Successive variants of a nanobody against a flavobacterial DUF4920 domain-containing protein

The surface covered by the binder is a strand-rich face of the target, bordered by helices and loops. The target is a DUF4920 domain-containing protein from Flavobacteriales, and the binder is a single-domain antibody (nanobody). All structures and outcomes below were computed, not measured, so experiments might rank these variants differently.

Target sequence: MRSFIALSAAVLLLASCAQTPAEEVVVYDYFGDSAAISTPVLTGSEVLKQLETSDSIWVTFQAPIQAVCQTKGCWMEVQLDSTTTALVRFKDYGFFVPMDASGEIATIGGAVKKQELSIEWLQEQARDANEPDSVVAAITKPEVRLTVMASGVALPQKEVVEGEAATEEAGHDHEGHDHE
Starting binder, the first template: EVQLVESGGGLVQPGGSLRLSCAASGFTSSNAYMAWFRQAPGKEREGVSGIYTGSGSTYYADSVKGRFTISSDNAKNTVYLQMNSLRPEDTAVYYCARRLPGFGLINIESGMNYWGKGTLVTVSS

Structure prediction before any mutation:
Amino acid sequence: MRSFIALSAAVLLLASCAQTPAEEVVVYDYFGDSAAISTPVLTGSEVLKQLETSDSIWVTFQAPIQAVCQTKGCWMEVQLDSTTTALVRFKDYGFFVPMDASGEIATIGGAVKKQELSIEWLQEQARDANEPDSVVAAITKPEVRLTVMASGVALPQKEVVEGEAATEEAGHDHEGHDHE
Amino acid sequence: EVQLVESGGGLVQPGGSLRLSCAASGFTSSNAYMAWFRQAPGKEREGVSGIYTGSGSTYYADSVKGRFTISSDNAKNTVYLQMNSLRPEDTAVYYCARRLPGFGLINIESGMNYWGKGTLVTVSS
Repeated sequence: MRSFIALSAAVLLLASCAQTPAEEVVVYDYFGDSAAISTPVLTGSEVLKQLETSDSIWVTFQAPIQAVCQTKGCWMEVQLDSTTTALVRFKDYGFFVPMDASGEIATIGGAVKKQELSIEWLQEQARDANEPDSVVAAITKPEVRLTVMASGVALPQKEVVEGEAATEEAGHDHEGHDHE
Repeated sequence: EVQLVESGGGLVQPGGSLRLSCAASGFTSSNAYMAWFRQAPGKEREGVSGIYTGSGSTYYADSVKGRFTISSDNAKNTVYLQMNSLRPEDTAVYYCARRLPGFGLINIESGMNYWGKGTLVTVSS
């Protein structure tokens, strides 16, 4: 009977330790300068809050990747909140991300800026995607976008799958980029 | 011919459900950002939900989280909005809109390139 009481007290202490979730060791692949990824790690909403008082900030933040350039992985689009995304490019074209990284949560260190996109630039991107002329012509307003010049990116490491390892090293130049 | 055609609107009682469809045709790129917007009488149009058809990643306005679900059927070029637990405040014309991804947008609504004509949802007893 006393063994049950002592065991119950020990179980409560162990249950307290066992309720600390197993910290899965998330293994990251680093792209670019891993030293650019620092604390604090902001949410997308916190980034947007800082941009209310500045047109350019230097931050580390996390955001889900929504789209990656399907040519060479030379840009990605990340979601900051329900109405706002940012276009991420990589410093000096010194690194790229895997073209299949959509759906992953990236940790990004770099400069976040507001940038205006002209109608002509937006239309040319739609032409490059081979959209019909009527879709291109429907682009009638310039846009203000958020851009990130990433010095470093961390992605959760995928389990090794044959055929995927060849796509994670992004050494290709995507020509003069962003200027198209 | 390029079209976004919404369907599935109608009259429903509070607490009821509707499923909206947006059929896209004539577009070339299979990877897009597709979104639902709504405009209630006398109010500005607002974003409801969106989906990246390439990755399947989704977004919801706070007012609809947990009640609405967006999905896509890429083989049919169709996006769906399942609307559950409908409230009178959900009464609006619902619009489907489309753009290419990869631009980074401060205001996603103003960046949408193509719009459907809308479908009316009325939530009323």

Residues are numbered sequentially along each chain. In the starting model, the long third loop (CDR3) of the binder lay along target strand residues T83 to T85 and V144 to L146, largely through backbone hydrogen bonds. Binder Y52, S57 and Y59, in the second loop (CDR2), met target Q66, and binder R98 formed a salt bridge with target E131. Each variant below was compared with the template of its time.

1. The first variant combined F to W at position 27, T to I at position 28 and Y to S at position 59. F27, in the first loop (CDR1), had packed on target V135, T28 had brushed N130 and P132, and Y59 had packed on Q66 and Q79. The variant is predicted to bind worse, and the template was kept. Its interface was not modelled with confidence, so no new contacts can be described. Serine lacks the aromatic ring of Y59, which may have contributed to the loss.

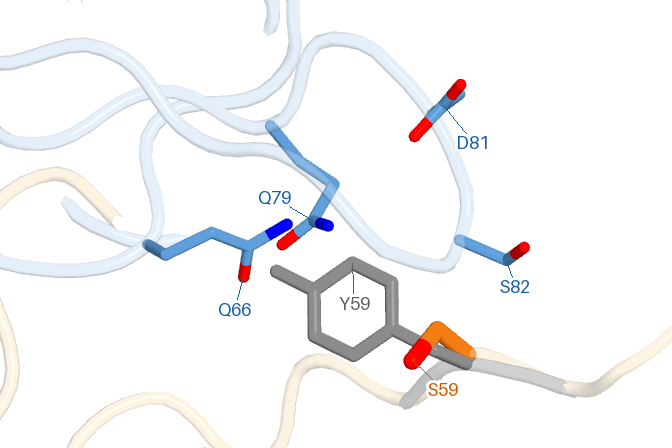
Y59S on the binder, with the old side chain gray, the new one orange and target residues Q66, Q79, D81 and S82 blue; the variant is laid onto the earlier design's pose. Throughout, dashed lines are the polar contacts of just the one model drawn; only those that persist from model to model count as bonds in the text.

2. The next variant carried Y to R at position 52, Y to D at position 59 and G to S at position 102. Y52 had packed on Q66, Y59 on Q66 and Q79, and the backbone of G102 had hydrogen-bonded to E77. The predicted effect is negative, and the template stood. The model gave no reliable placement for the new residues. Two aromatic rings had been exchanged for charged groups, a plausible though unisolated cause.

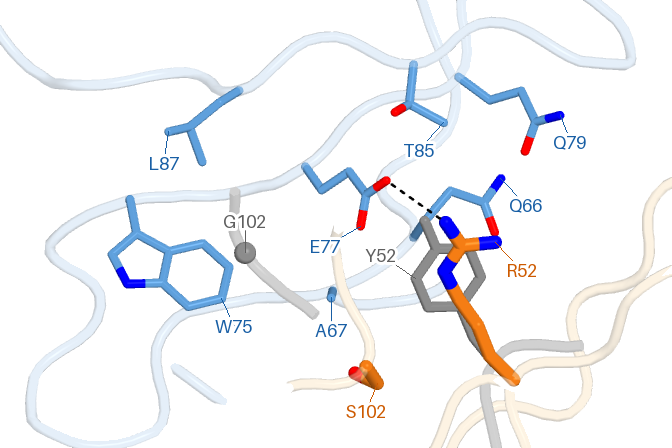
Y52R and G102S, with target residues Q66, A67, W75, E77, Q79, T85 and L87.

3. Here S to L at position 29 was paired with Y to T at position 52. S29 had only grazed A129 and E131, whereas Y52 had packed on Q66. This variant is a poorer predicted binder and was not carried forward. Its contacts could not be resolved. Threonine offers less surface than tyrosine for packing on Q66, which may explain part of the result.

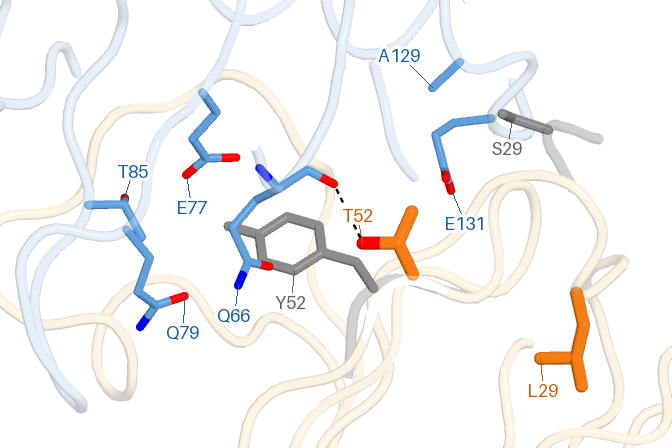
Y52T and S29L, with target residues Q66, E77, Q79, T85, A129 and E131.

4. Three substitutions followed: Y to W at position 59, R to K at position 98 and N to F at position 107. Y59 had packed on Q66 and Q79, R98 had paired with E131, and N107 had lightly touched T83. The variant is predicted to bind worse, leaving the template unchanged. The new arrangement remained uncertain. Since lysine keeps the positive charge, the added bulk at 59 or 107 may have mattered more, but the substitutions were not separated.

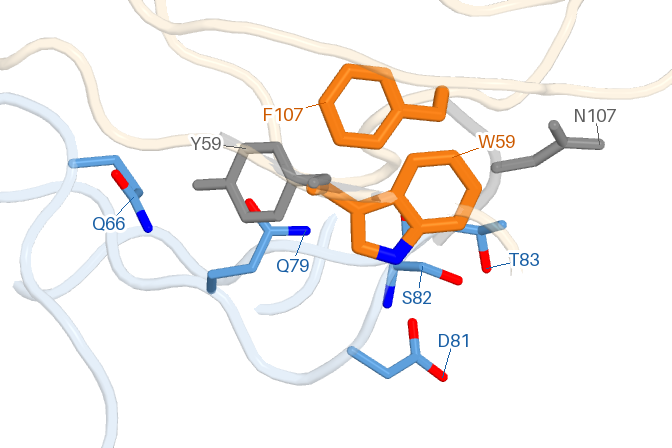
Y59W and N107F laid onto the earlier design's pose, with target residues Q66, Q79, D81, S82 and T83.

5. R to K at position 98 returned, now with G to N at position 104 and N to D at position 113. R98 had held its salt bridge with E131, the backbone of G104 had hydrogen-bonded to E77, and N113 had skimmed A138, I139 and E143. The predicted effect is strongly negative, and the template was retained. No dependable pose emerged. Asparagine puts a side chain where glycine had none, a possible source of crowding.

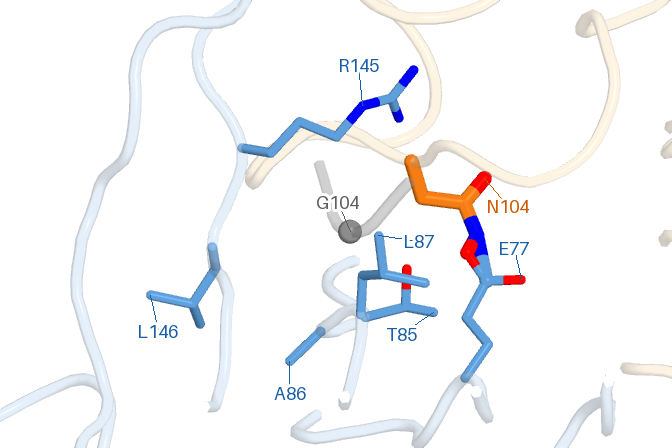
G104N, with target residues E77, T85, A86, L87, R145 and L146.

6. This variant joined S to R at position 57, G to Y at position 111 and N to S at position 113. S57 had hydrogen-bonded to Q66, G111 had lightly met E143, and N113 had grazed A138, I139 and E143. It is a poorer predicted binder, so the template did not change. The model could not fix the new contacts. Arginine and tyrosine are both much larger than the residues they replaced, and may have fitted poorly.

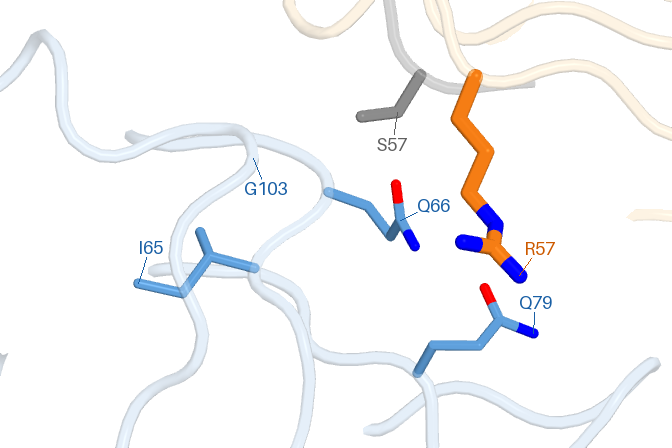
S57R, with target residues I65, Q66, Q79 and G103.

7. Y to W at position 52, S to A at position 57 and I to F at position 106 were then combined. Y52 had packed on Q66 and S57 had hydrogen-bonded to it; I106 had packed on V144 and L146, with backbone hydrogen bonds to T84 and V144. The variant is predicted to bind better and became the template, carrying all three substitutions. W52 still packed on Q66 and added a hydrogen bond to Q79, while A57 only brushed Q66. F106 kept its bond to T84 and packed on L146, but lost the one to V144. Nearby, binder S55 gained a hydrogen bond to Q66 and P101 packed on W75. The larger, hydrogen-bonding tryptophan may have helped, though no substitution was tested alone.

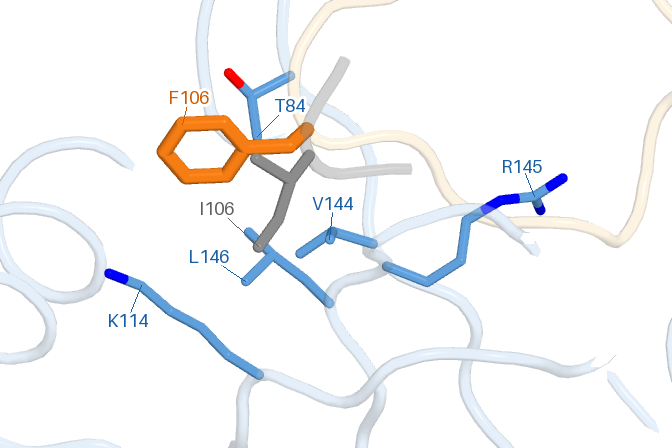
I106F, with target residues T84, K114, V144, R145 and L146.

8. The new template next received G to E at position 54 and L to V at position 105. G54 had barely met S102; L105 had packed on R145 and formed backbone hydrogen bonds with T85. This is a better predicted binder, and both substitutions were carried forward. Yet E54 still only grazed S102, and V105 repeated the contacts of L105. The modelled contacts therefore do not explain the gain.

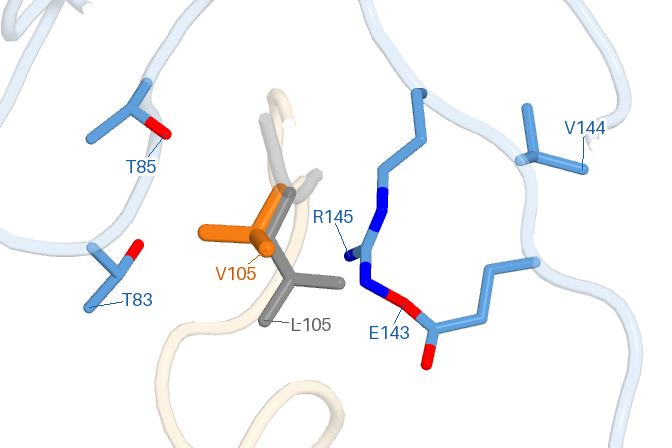
L105V, with target residues T83, T85, E143, V144 and R145.

9. N to I at position 31, F to D at position 106 and N to F at position 107 came together. N31 had skimmed Q66 to V68 and Q70; F106 had packed on K114, V144 and L146, with a backbone hydrogen bond to T84; N107 had touched T83. The variant is predicted to bind worse, and the template was kept. I31 packed on Q70 and F107 on Q79, T83 and T85, but D106 merely brushed T83, and the backbone hydrogen bonds of V105 to T85 and I108 to T83 disappeared. A small, charged aspartate probably could not replace the packing of F106.

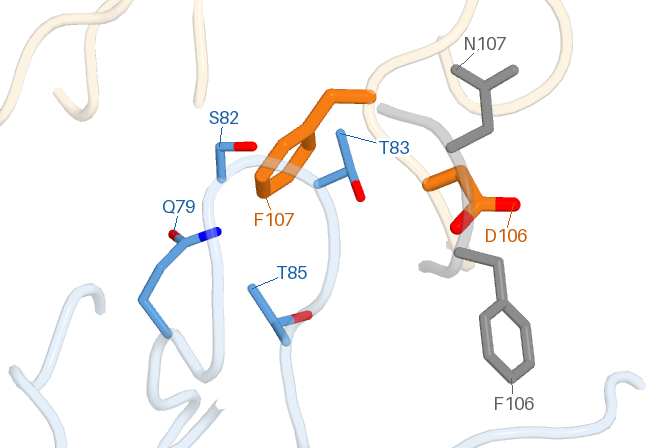
F106D and N107F in the new pose, with the old binder laid onto it and target residues Q79, S82, T83 and T85.

10. The following variant had N to D at position 31, R to D at position 99 and F to W at position 106. N31 had made the same light contacts as before, R99 had formed a salt bridge with E77, and F106 had packed on K114, V144 and L146. The predicted effect is strongly negative, and the template stood. The binding arrangement was left unsettled. Aspartate at 99 would place a negative charge near E77, a likely but unisolated penalty.

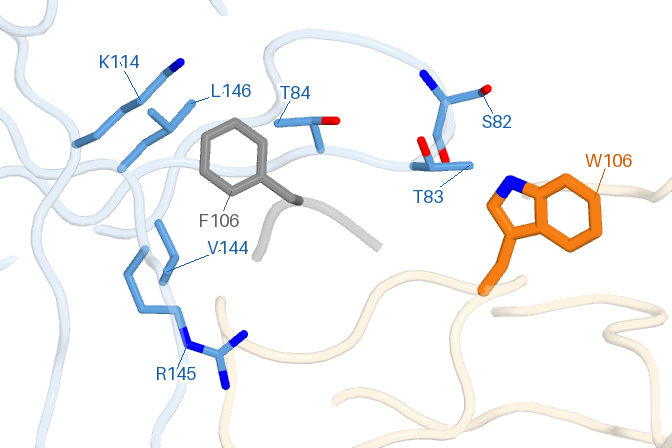
F106W laid onto the earlier design's pose, with target residues S82, T83, T84, K114, V144, R145 and L146.

11. R to G at position 99 was coupled with F to M at position 106. The old residues had paired with E77 and packed on K114, V144 and L146, respectively. The variant is predicted to bind far worse and was set aside. G99 made no lasting contact, and M106 shifted to Q79 and T83. E54 gained contacts with A67 and the backbone of V68, and F103 packed on I139, but Y59 lost its hydrogen bonds to Q66 and Q79. Losing the charge of R99 and the aromatic ring of F106 may both have contributed.

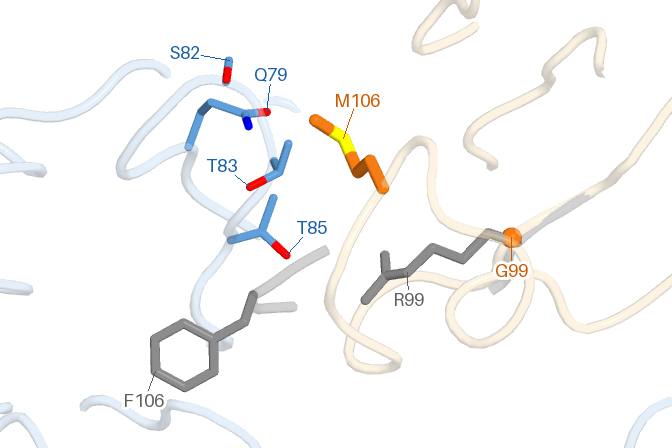
F106M and R99G in the new pose, with the old binder laid onto it and target residues Q79, S82, T83 and T85.

12. L to I at position 100 and V to Y at position 105 were tried next. L100 had packed on A126 and E131; V105 had packed on R145 and held backbone hydrogen bonds with T85. The predicted effect is positive, and both substitutions entered the template. I100 packed on E131 and V135, while Y105 kept every contact of V105. Elsewhere, W52 reached A67, the side chain of E54 hydrogen-bonded to the backbone of V68, and the backbone of G102 bonded to Q125, although R99 lost its salt bridge with E77. Tyrosine's greater size may have favored packing on R145, but the share of each substitution is unknown.

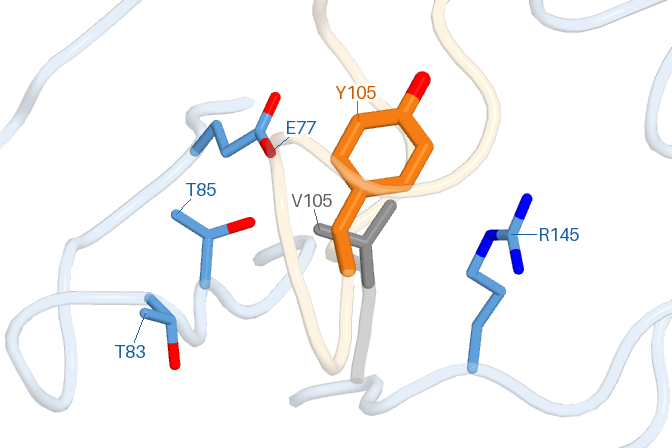
V105Y, with target residues E77, T83, T85 and R145.

13. E to R at position 54 was combined with F to Y at position 106. E54 had hydrogen-bonded to Q70, S102 and the backbone of V68; F106 had packed on V144, R145 and L146, with its backbone bonded to T84. This variant is a poorer predicted binder, and the template remained. R54 only skimmed Q66, Q70 and S102, and Y106 kept the T84 bond but packed on R145 alone. F103 gained I139, while W52 lost A67. The added hydroxyl may have suited the greasy contacts of position 106 less well.

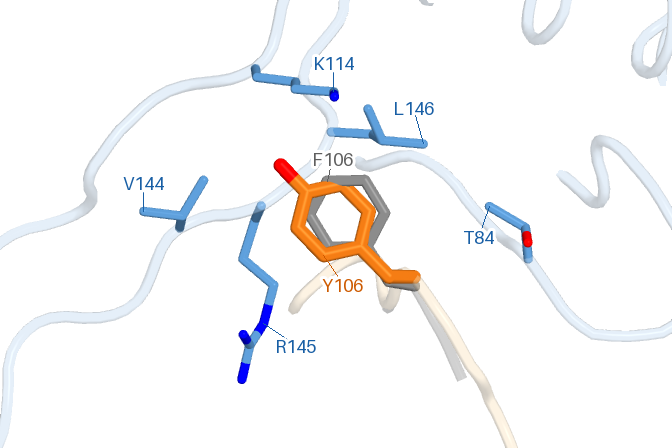
F106Y, with target residues T84, K114, V144, R145 and L146.

14. F to Y at position 106 was tried again, this time with G to R at position 104. The backbone of G104 had hydrogen-bonded to E77 and R145, and F106 had made the contacts just described. The variant is predicted to bind far worse and was not carried forward. Its new contacts could not be assigned. A long, charged arginine in place of glycine may have been hard to accommodate.

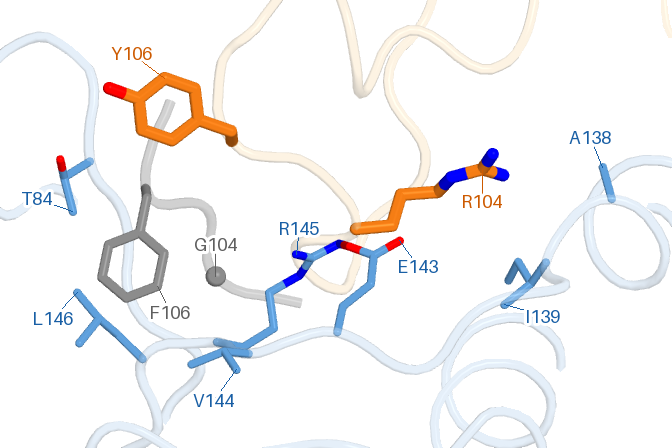
F106Y and G104R laid onto the earlier design's pose, with target residues T84, A138, I139, E143, V144, R145 and L146.

15. The last variant paired G to A at position 102 with G to R at position 104. Both glycines had used their backbones, G102 bonding to E77 and Q125, and G104 to E77 and R145. The predicted effect is strongly negative, so the template was unchanged. The pose was again unclear. Side chains added at two closely fitted glycines may have crowded the interface.

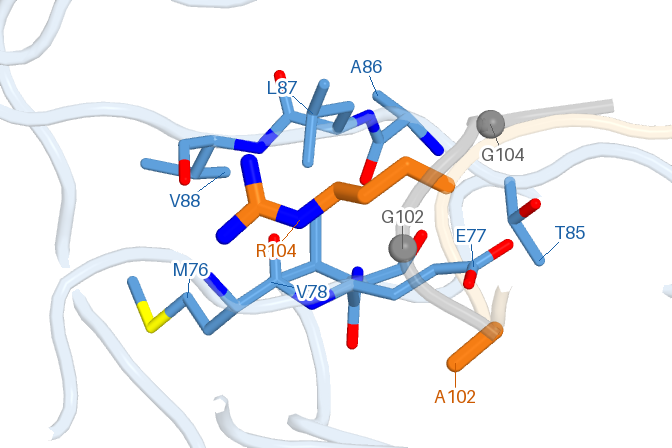
G104R and G102A laid onto the earlier design's pose, with target residues M76, E77, V78, T85, A86, L87 and V88.

The best design overall was therefore the template set by the twelfth variant, predicted to bind far better than the starting binder. It carries Y52W, E54 in place of G, S57A, L100I, L105Y (by way of V) and I106F.
Final binder: EVQLVESGGGLVQPGGSLRLSCAASGFTSSNAYMAWFRQAPGKEREGVSGIWTESGATYYADSVKGRFTISSDNAKNTVYLQMNSLRPEDTAVYYCARRIPGFGYFNIESGMNYWGKGTLVTVSS

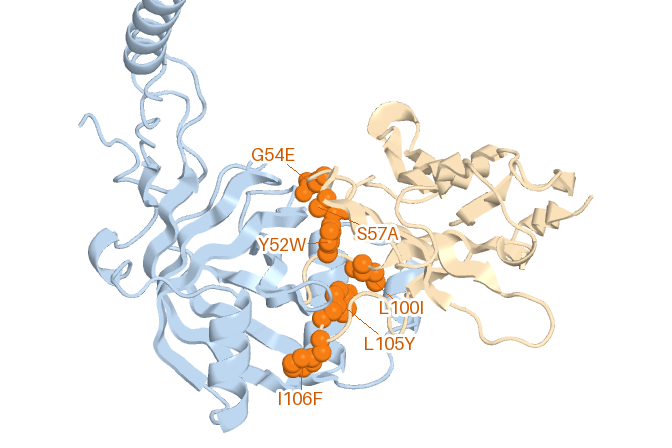
The whole final complex, with the target pale blue, the binder pale orange and the side chains that differ from the start as orange spheres.

The predictions favor a binder that lays its third loop along T83 to T85 and R145 of the target. Position 106 wants phenylalanine: aspartate, tryptophan, methionine and tyrosine all appeared in poorer variants, though always with other substitutions. Position 105 accepted leucine, valine and tyrosine while keeping its backbone bonds to T85. Positions 102 and 104 are best left as glycine, most clearly 104, where every replacement accompanied a large predicted loss.

In the second loop, position 52 favors a broad aromatic, with tryptophan in the best design, and position 59 is best left as tyrosine. Glutamate suits position 54, where it can hydrogen-bond to Q70, S102 and the backbone of V68. A small residue suits position 57, whereas arginine there fared poorly in combination. Arginine at 98 is worth keeping opposite E131. Arginine at 99 also seems worth keeping, although the best design does not show its salt bridge with E77. Since most substitutions were tested together, these preferences remain provisional.